# Side-chain replacements in a nanobody against SdhE

The target was the bacterial FAD assembly factor SdhE.

Target sequence: MLELDAWLTLFLDTRHGELSVQQQAAFARLLEQDDMVLFDWFTGEQAPPDEFLDVVALIRSTRYPRP

Starting nanobody, numbered sequentially along the chain: QVQLVESGGGLVQAGDSLRLSCAASGRTDSLKIMAWFRQAPGKEREFVAAIILILDVEYYADSVRGRFTISKDNAKNTVNLRMNSLKSEDTAIYYCAARVRLGGKRFSSTGGYDYWGQGTQVTVSS

Backbone model:
């Protein structure tokens, strides 16, 4: 899914240094999730599991940064 | 286009160590994940290890965890696989793979990888 990969790429290119060691491990496991599952989490259609809550929140904020 | 060339394979004794290298050339700036797979005679190609290049985060198959280490060398556009405590079960052709997608596919899924090397033979004698 092009839109999903662009979102993830923007996040990594701009903010990967904000991830803790534990969040980096969670991010690696998150990348293995199916495209549709990831899209539902990033758009807010479904809540992610607890292990991904912080990482998903950071990824979502990349698309909607504060001025 | 990206080309991947593996090197470092050979014949070793059980318990030995070996270091494989995968040199990437061409338009390598698009690559997000690089991985090693292996294929033993009569078996399907199986996942060994992957690295998320920008994060330096490593991912291993259970069968090699603790014995193998994947790493990158940015100066040489090279990904290495250091294999310690080799077993006869590790005998296989080892393939380097690379993908431009970050997410949406398991690292163990061969269909997620866009580029493949020719393979290098590792033989562990018992």
């Amino acid at each position: 899914m092009l839109e999903l990969d662009a979102w993830l790429t923007l996040f990594l290119d701009t903010r990967h240094g904000e991830l803790s060691v534990q969040q980096q491990a969670a991010f690696a496991r998150l990348l293995e999730q199916d495209d549709m599952v990831l899209f539902d989490w990033f758009t807010g259609e479904q809540a992610p599991p607890d292990e991904f809550l912080d990482v998903v929140a950071l990824i979502r904020s990349t698309r909607y940064p504060r001025p | 286009q990206v080309q991947l060339v593996e090197s470092g394979g050979g014949l070793v004794q059980a318990g030995d160590s070996l270091r494989l290298s995968c040199a990437a050339s061409g338009r390598t700036d698009s690559l997000k994940i690089m991985a090693w797979f292996r294929q033993a005679p009569g078996k399907e190609r199986e996942f060994v290890a992957a690295i998320i290049l920008i994060l330096d985060v490593e991912y291993y198959a259970d069968s090699v965890r603790g014995r193998f280490t994947i790493s990158k060398d940015n100066a040489k556009n090279t990904v290495n696989l250091r294999m310690n405590s080799l077993k006869s079960e590790d005998t296989a052709i080892y393939y380097c793979a690379a993908r431009v997608r970050l997410g949406g596919k398991r690292f163990s899924s061969t269909g997620g990888y866009d580029y493949w090397g020719q393979g290098t033979q590792v033989t562990v004698s018992s």

All structures and binding outcomes here are computed predictions, with no affinity measurements behind them.

## Position 102 in CDR3

The first mutant, L102H, underperformed the starting design in silico. The nanobody's L102 had rested against target L8, T9, L12 and L31, while its backbone hydrogen-bonded to target D5. With histidine, the complex could not be modelled reliably. A polar ring was probably a poor match for this leucine-rich patch.

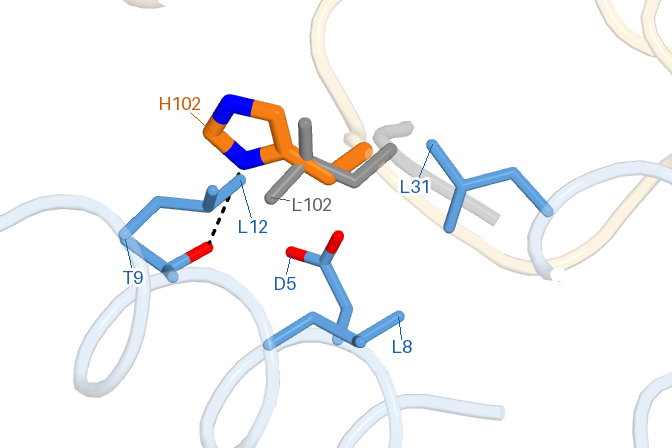
L102H beside target D5, L8, T9, L12 and L31, with the old side chain gray, the new one orange and target residues blue. Dashes in these pictures mark polar contacts in a single prediction; the description keeps to bonds found in a majority of the models.

L102N was also predicted to be deleterious, and gave no dependable binding geometry. Asparagine is close to leucine in size, but its amide needs hydrogen-bond partners, which the target's leucine side chains cannot supply.

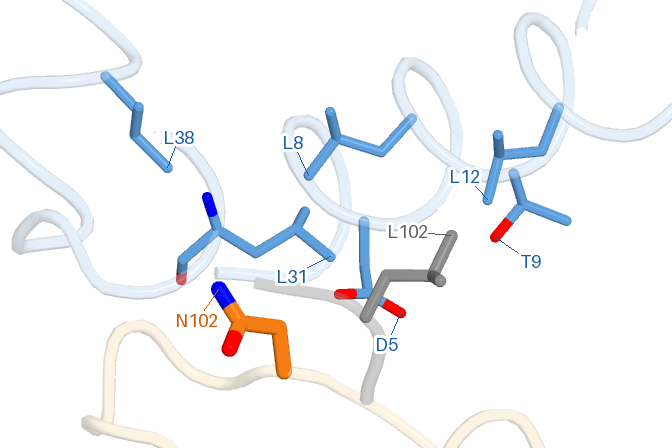
L102N laid onto the earlier design's pose, near target D5, L8, T9, L12, L31 and L38.

The L102A mutant was expected to be a weaker binder than the start. Its placement was again uncertain. Alanine is nonpolar but short, so the site seemed to need bulk as well as hydrophobic character. Leucine stayed.

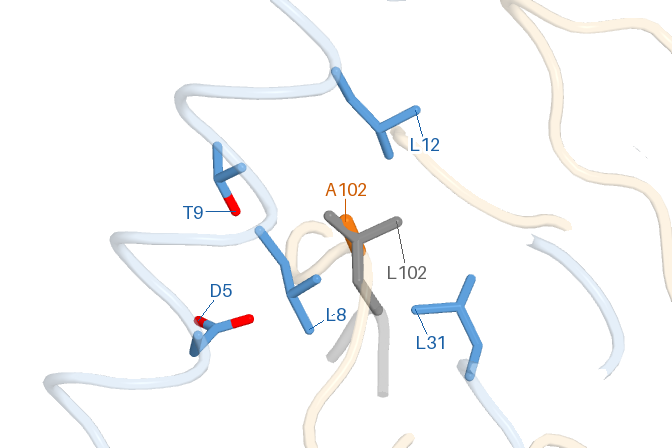
L102A with target D5, L8, T9, L12 and L31.

## The CDR2 loop

L55Q was predicted to destabilize the complex relative to the starting design. The nanobody's L55 had lain against target L12, H16 and F27, and the glutamine mutant could not be positioned with confidence. Burying an amide against this largely nonpolar surface probably cost more than it returned.

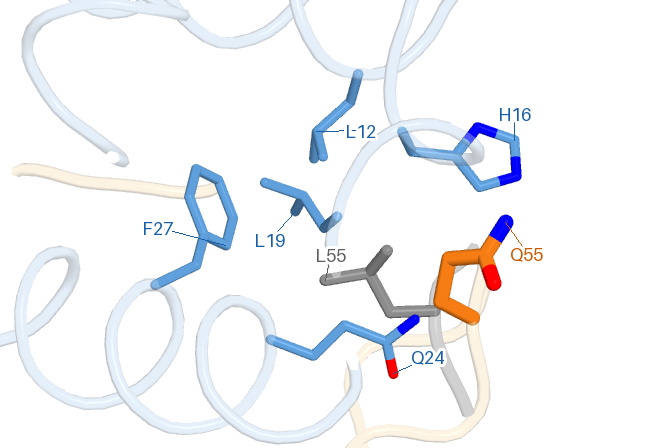
L55Q laid onto the earlier design's pose, near target L12, H16, L19, Q24 and F27.

E58P was predicted to be beneficial, and the mutant became the best design so far. Neither glutamate nor proline at this position touched the target consistently, so the changes appeared elsewhere. Nanobody I52 gained contact with target F27, and L55 with target L19. In CDR3, G104 exchanged a backbone hydrogen bond to target L31 for one to D35. Proline restricts the backbone and may have settled CDR2 into a more suitable shape, although the replacement also removed a negative charge.

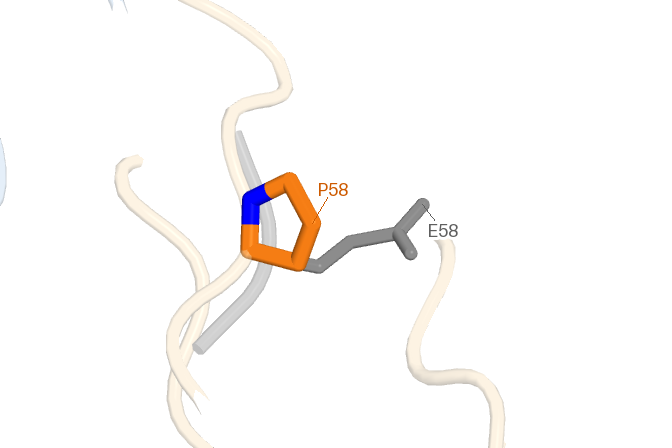
E58P, with no target residue close enough to be drawn.

## CDR3 near the target's acidic residues

The double mutant R106N and F107N underperformed the E58P design in silico. Nanobody F107 had covered target A28, L31 and E32. N107 kept the backbone hydrogen bond to E32 and added one through its side chain, but gave up the nonpolar contacts. N106 touched E32 as arginine had. Elsewhere, nanobody S108 gained a hydrogen bond to E32, and L102 lost contact with target T9. The new bonds apparently did not make up for the lost hydrophobic surface or positive charge, though the two replacements could not be judged separately.

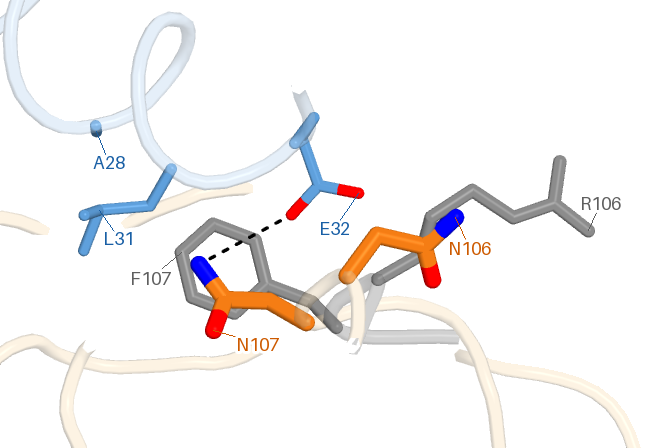
R106N and F107N with target A28, L31 and E32.

Together, R101S and R106K were predicted to stabilize the complex, and both were carried forward. Nanobody R101, which formed a salt bridge with target D35 at the start, lay against target D5 in the E58P design. Serine only grazed D5. K106 preserved the contact with target E32 and added a hydrogen bond to its backbone. Lysine may have presented its positive charge to this acidic region more comfortably, but this mutant alone could not show which replacement mattered.

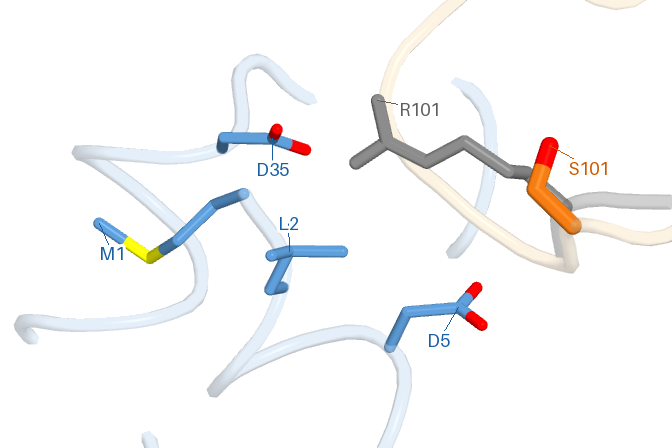
R101S with target M1, L2, D5 and D35.

S101D was expected to give a weaker binder than the best design so far. Where serine had made only marginal contact, aspartate placed a negative charge close to target D5. Repulsion between the carboxylates was the likely cause, and serine was retained.

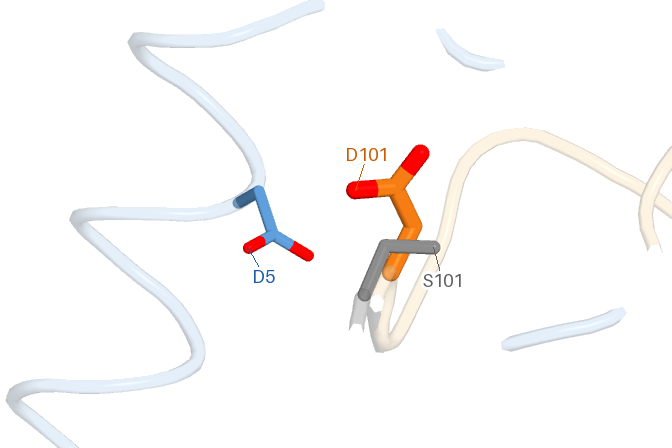
S101D with target D5.

## Nonpolar side chains in CDR2 and CDR1

V57I was predicted to be strongly deleterious. Both valine and isoleucine at this CDR2 position touched target Q24. However, nanobody I52 lost its contact with target F27, and K106 lost both its contact and its hydrogen bond with target E32. The extra methylene group may have shifted the whole nanobody slightly, weakening interactions far from the replacement.

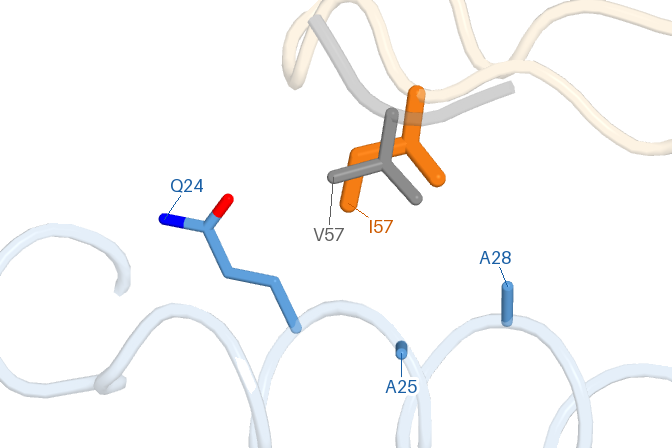
V57I with target Q24, A25 and A28.

The I52V mutant underperformed the best design so far in silico. Isoleucine in CDR2 had reached target F27, A28 and L31, whereas valine missed F27 and just brushed the other two. The shorter side chain probably left this hydrophobic site underfilled.

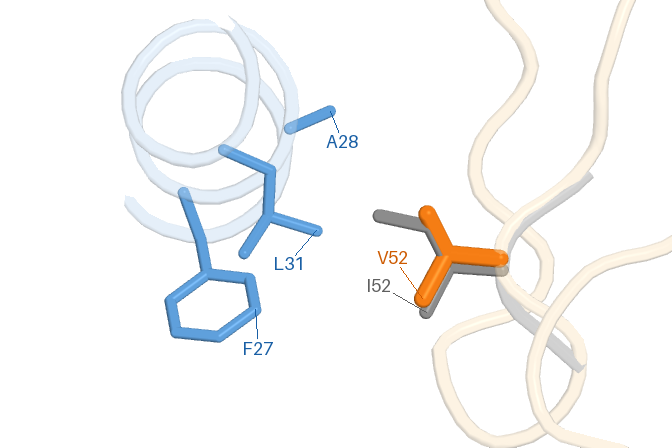
I52V with target F27, A28 and L31.

With I33F, in CDR1, the nanobody was expected to be a much weaker binder. I33 had made only glancing contact with target L31, and the phenylalanine mutant yielded no trustworthy model of the complex. The ring may have crowded the interface or the neighbouring loops, so a light contact need not mean spare room. V57, I52 and I33 all stayed.

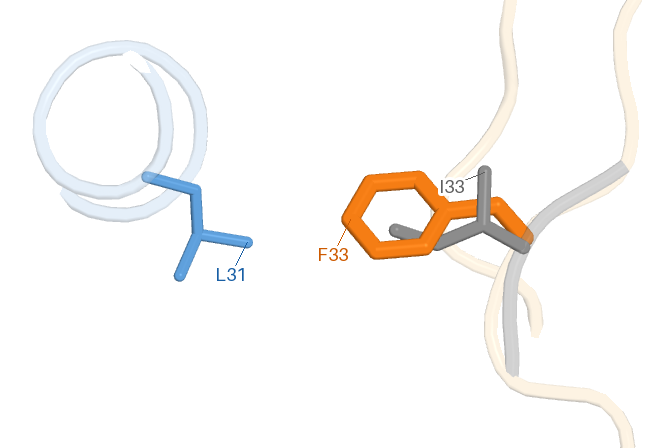
I33F with target L31.

## CDR3 beside target D5

G103T outperformed the best design so far in silico and was carried forward. The nanobody's glycine had hydrogen-bonded to target D5 through its backbone. Threonine kept that bond and added one from its side chain, while neighbouring L102 lost contact with target T9. A hydroxyl is a good donor to a carboxylate, and this extra hold on D5 plausibly explained the gain.

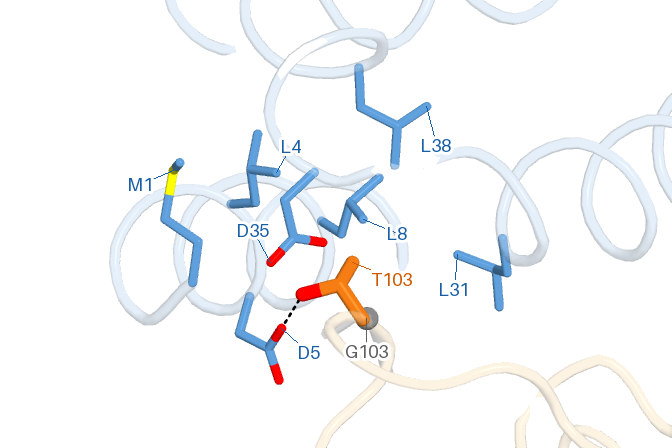
G103T with target M1, L4, D5, L8, L31, D35 and L38.

In this new background, L102G was predicted to destabilize the complex severely. Leucine had still contacted target L8, L12 and L31 and made its backbone bond to D5. With glycine, no reliable arrangement emerged. Removing the side chain presumably emptied the hydrophobic site and loosened the loop.

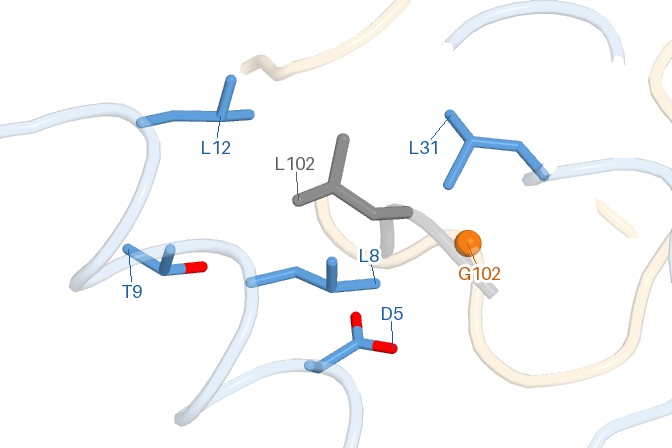
L102G laid onto the earlier design's pose, near target D5, L8, T9, L12 and L31.

L102I was predicted to be deleterious as well. Isoleucine kept the backbone bond to target D5 and touched the same target leucines, so the contacts did not explain the result. Its branch point, closer to the backbone, may have fitted less well. Leucine was again retained.

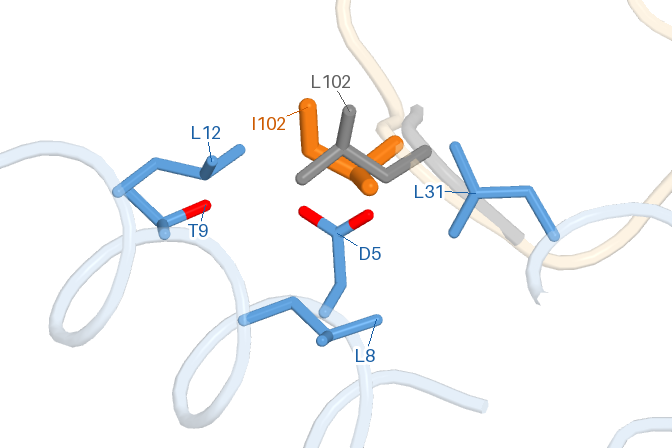
L102I with target D5, L8, T9, L12 and L31.

The reversion S101R was predicted to be neutral, and serine stayed. Arginine replaced serine's faint contact with a salt bridge to target D5 and also touched target L2, while nanobody L55 lost contact with target L19. Exposed salt bridges often contribute little, because both charges must shed water to form them. The result suggested that R106K had supplied the earlier double mutant's gain, although T103 had since changed the background.

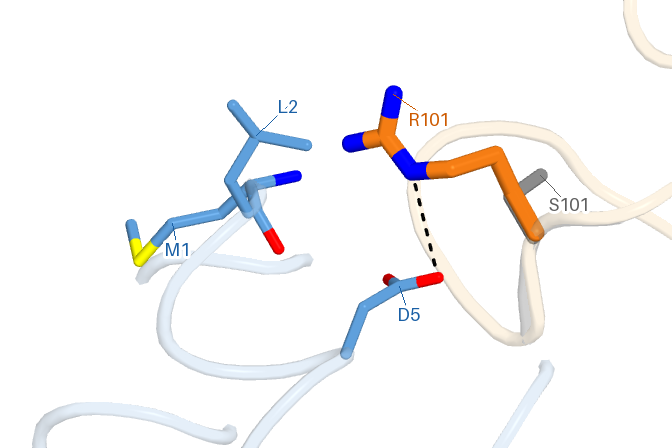
S101R with target M1, L2 and D5.

## CDR3 and CDR2 along the target's helices

The F107I mutant was expected to be a stronger binder and became the best design so far. Like phenylalanine, isoleucine lay against target L31 and E32, but the backbone hydrogen bond moved from E32 to the backbone of L31. Nanobody Y59 gained contact with target A28 and R29, and T103 with target L4, while Y59 and K106 lost their hydrogen bonds to E32. The more compact side chain may have let the surfaces settle together while still covering L31.

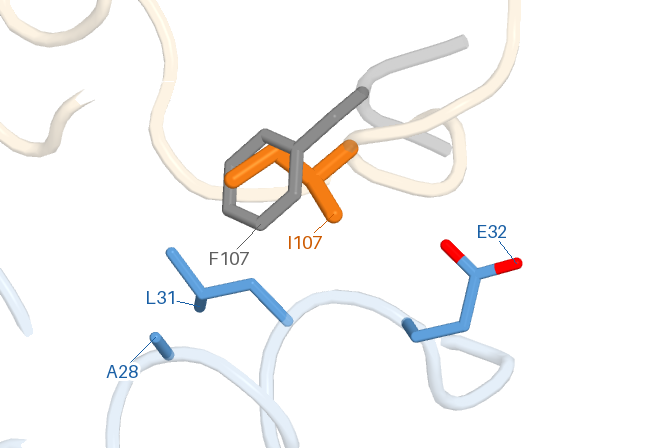
F107I with target A28, L31 and E32.

L55W underperformed the F107I design in silico. Tryptophan kept the contacts with target L12, H16 and F27, extended to F11, L19 and Q24, and hydrogen-bonded to the backbone of L12. Its nanobody neighbour I54, however, lost contact with target H16. The large ring may have gained its contacts at the expense of the loop's overall fit. With glutamine also disfavored, a medium-sized nonpolar residue seemed to suit this position.

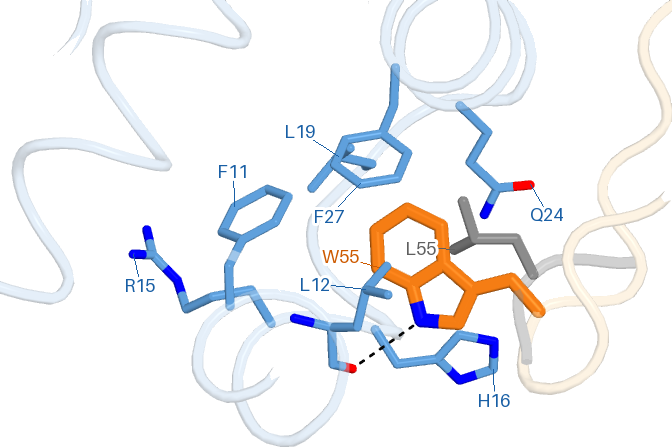
L55W with target F11, L12, R15, H16, L19, Q24 and F27.

I107V was predicted to be highly deleterious. Valine still touched target L31 but no longer lay against E32, and the backbone hydrogen bond returned from L31 to E32. Nanobody K106 also lost the salt bridge it made with target D34 in the F107I design. Isoleucine, between valine and phenylalanine in size, seemed to hold this part of CDR3 at the most favorable spacing.

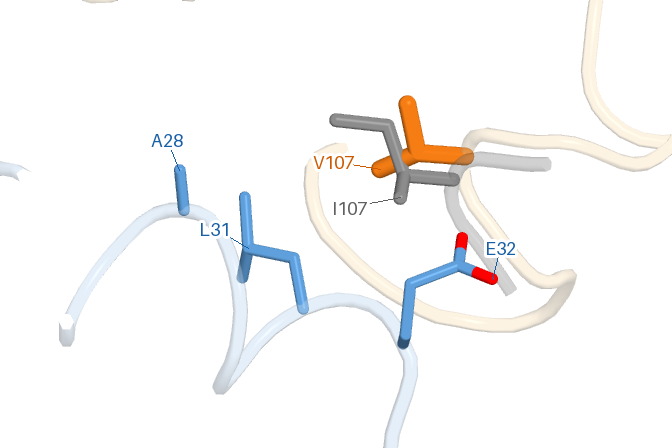
I107V with target A28, L31 and E32.

I54P was predicted to destabilize the complex markedly and was not kept. Isoleucine in CDR2 had touched target L12 and H16, whereas proline reached only L12. In CDR3, K106 lost its salt bridge with target D34, and I107 lost its side-chain contact with target E32 as its backbone bond switched from L31 to E32. Here, in direct contact with the target, proline's short reach and rigid backbone may have disturbed the seating of the whole nanobody.

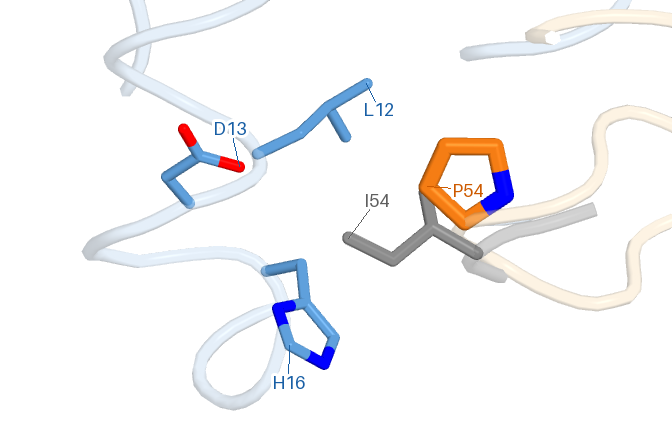
I54P with target L12, D13 and H16.

## The assembled interface

The best design overall carried E58P, R101S, G103T, R106K and F107I. It was expected to be a much stronger binder than the starting nanobody, and its interface was modelled with confidence.

Final sequence: QVQLVESGGGLVQAGDSLRLSCAASGRTDSLKIMAWFRQAPGKEREFVAAIILILDVPYYADSVRGRFTISKDNAKNTVNLRMNSLKSEDTAIYYCAARVSLTGKKISSTGGYDYWGQGTQVTVSS

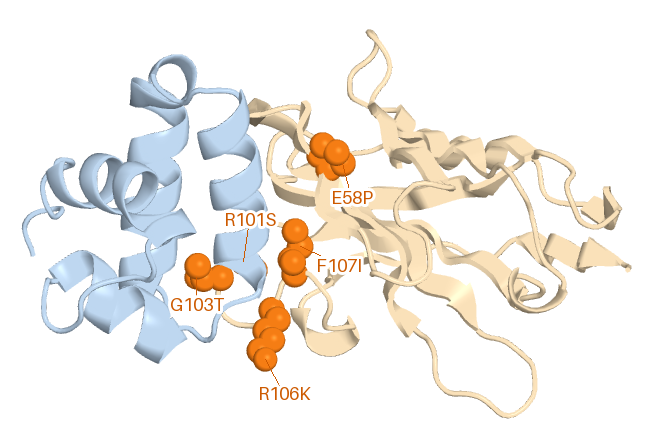
The final complex, with the target pale blue, the nanobody pale orange and side chains that differ from the start as orange spheres.

The predictions favored closely fitted aliphatic side chains against the target's helices. Nanobody L102 covered target L8 and L12, I54 and L55 shared the surface around L12 and H16, I52 met F27, A28 and L31, and I107 lay against L31 and E32. Valine suited position 57, beside target Q24, and Y59 rested on target A28, R29 and E32.

Around this core, the predictions favored hydrogen-bond donors and positive charge facing the target's acidic residues: nanobody T103 at D5, the G104 backbone at D35, K106 at D34 and S108 at E32. Serine and arginine served about equally at position 101, and proline was favored at position 58, outside the contact surface.

The predictions argued against polar residues at nanobody positions 55 and 102, a negative charge at 101 and proline at 54. They also disfavored smaller side chains at 52 and 102, valine at 107, and larger side chains at 33, 55 and 57. Even exchanges among leucine, isoleucine and valine were costly in the models, so shape appeared to matter alongside hydrophobicity.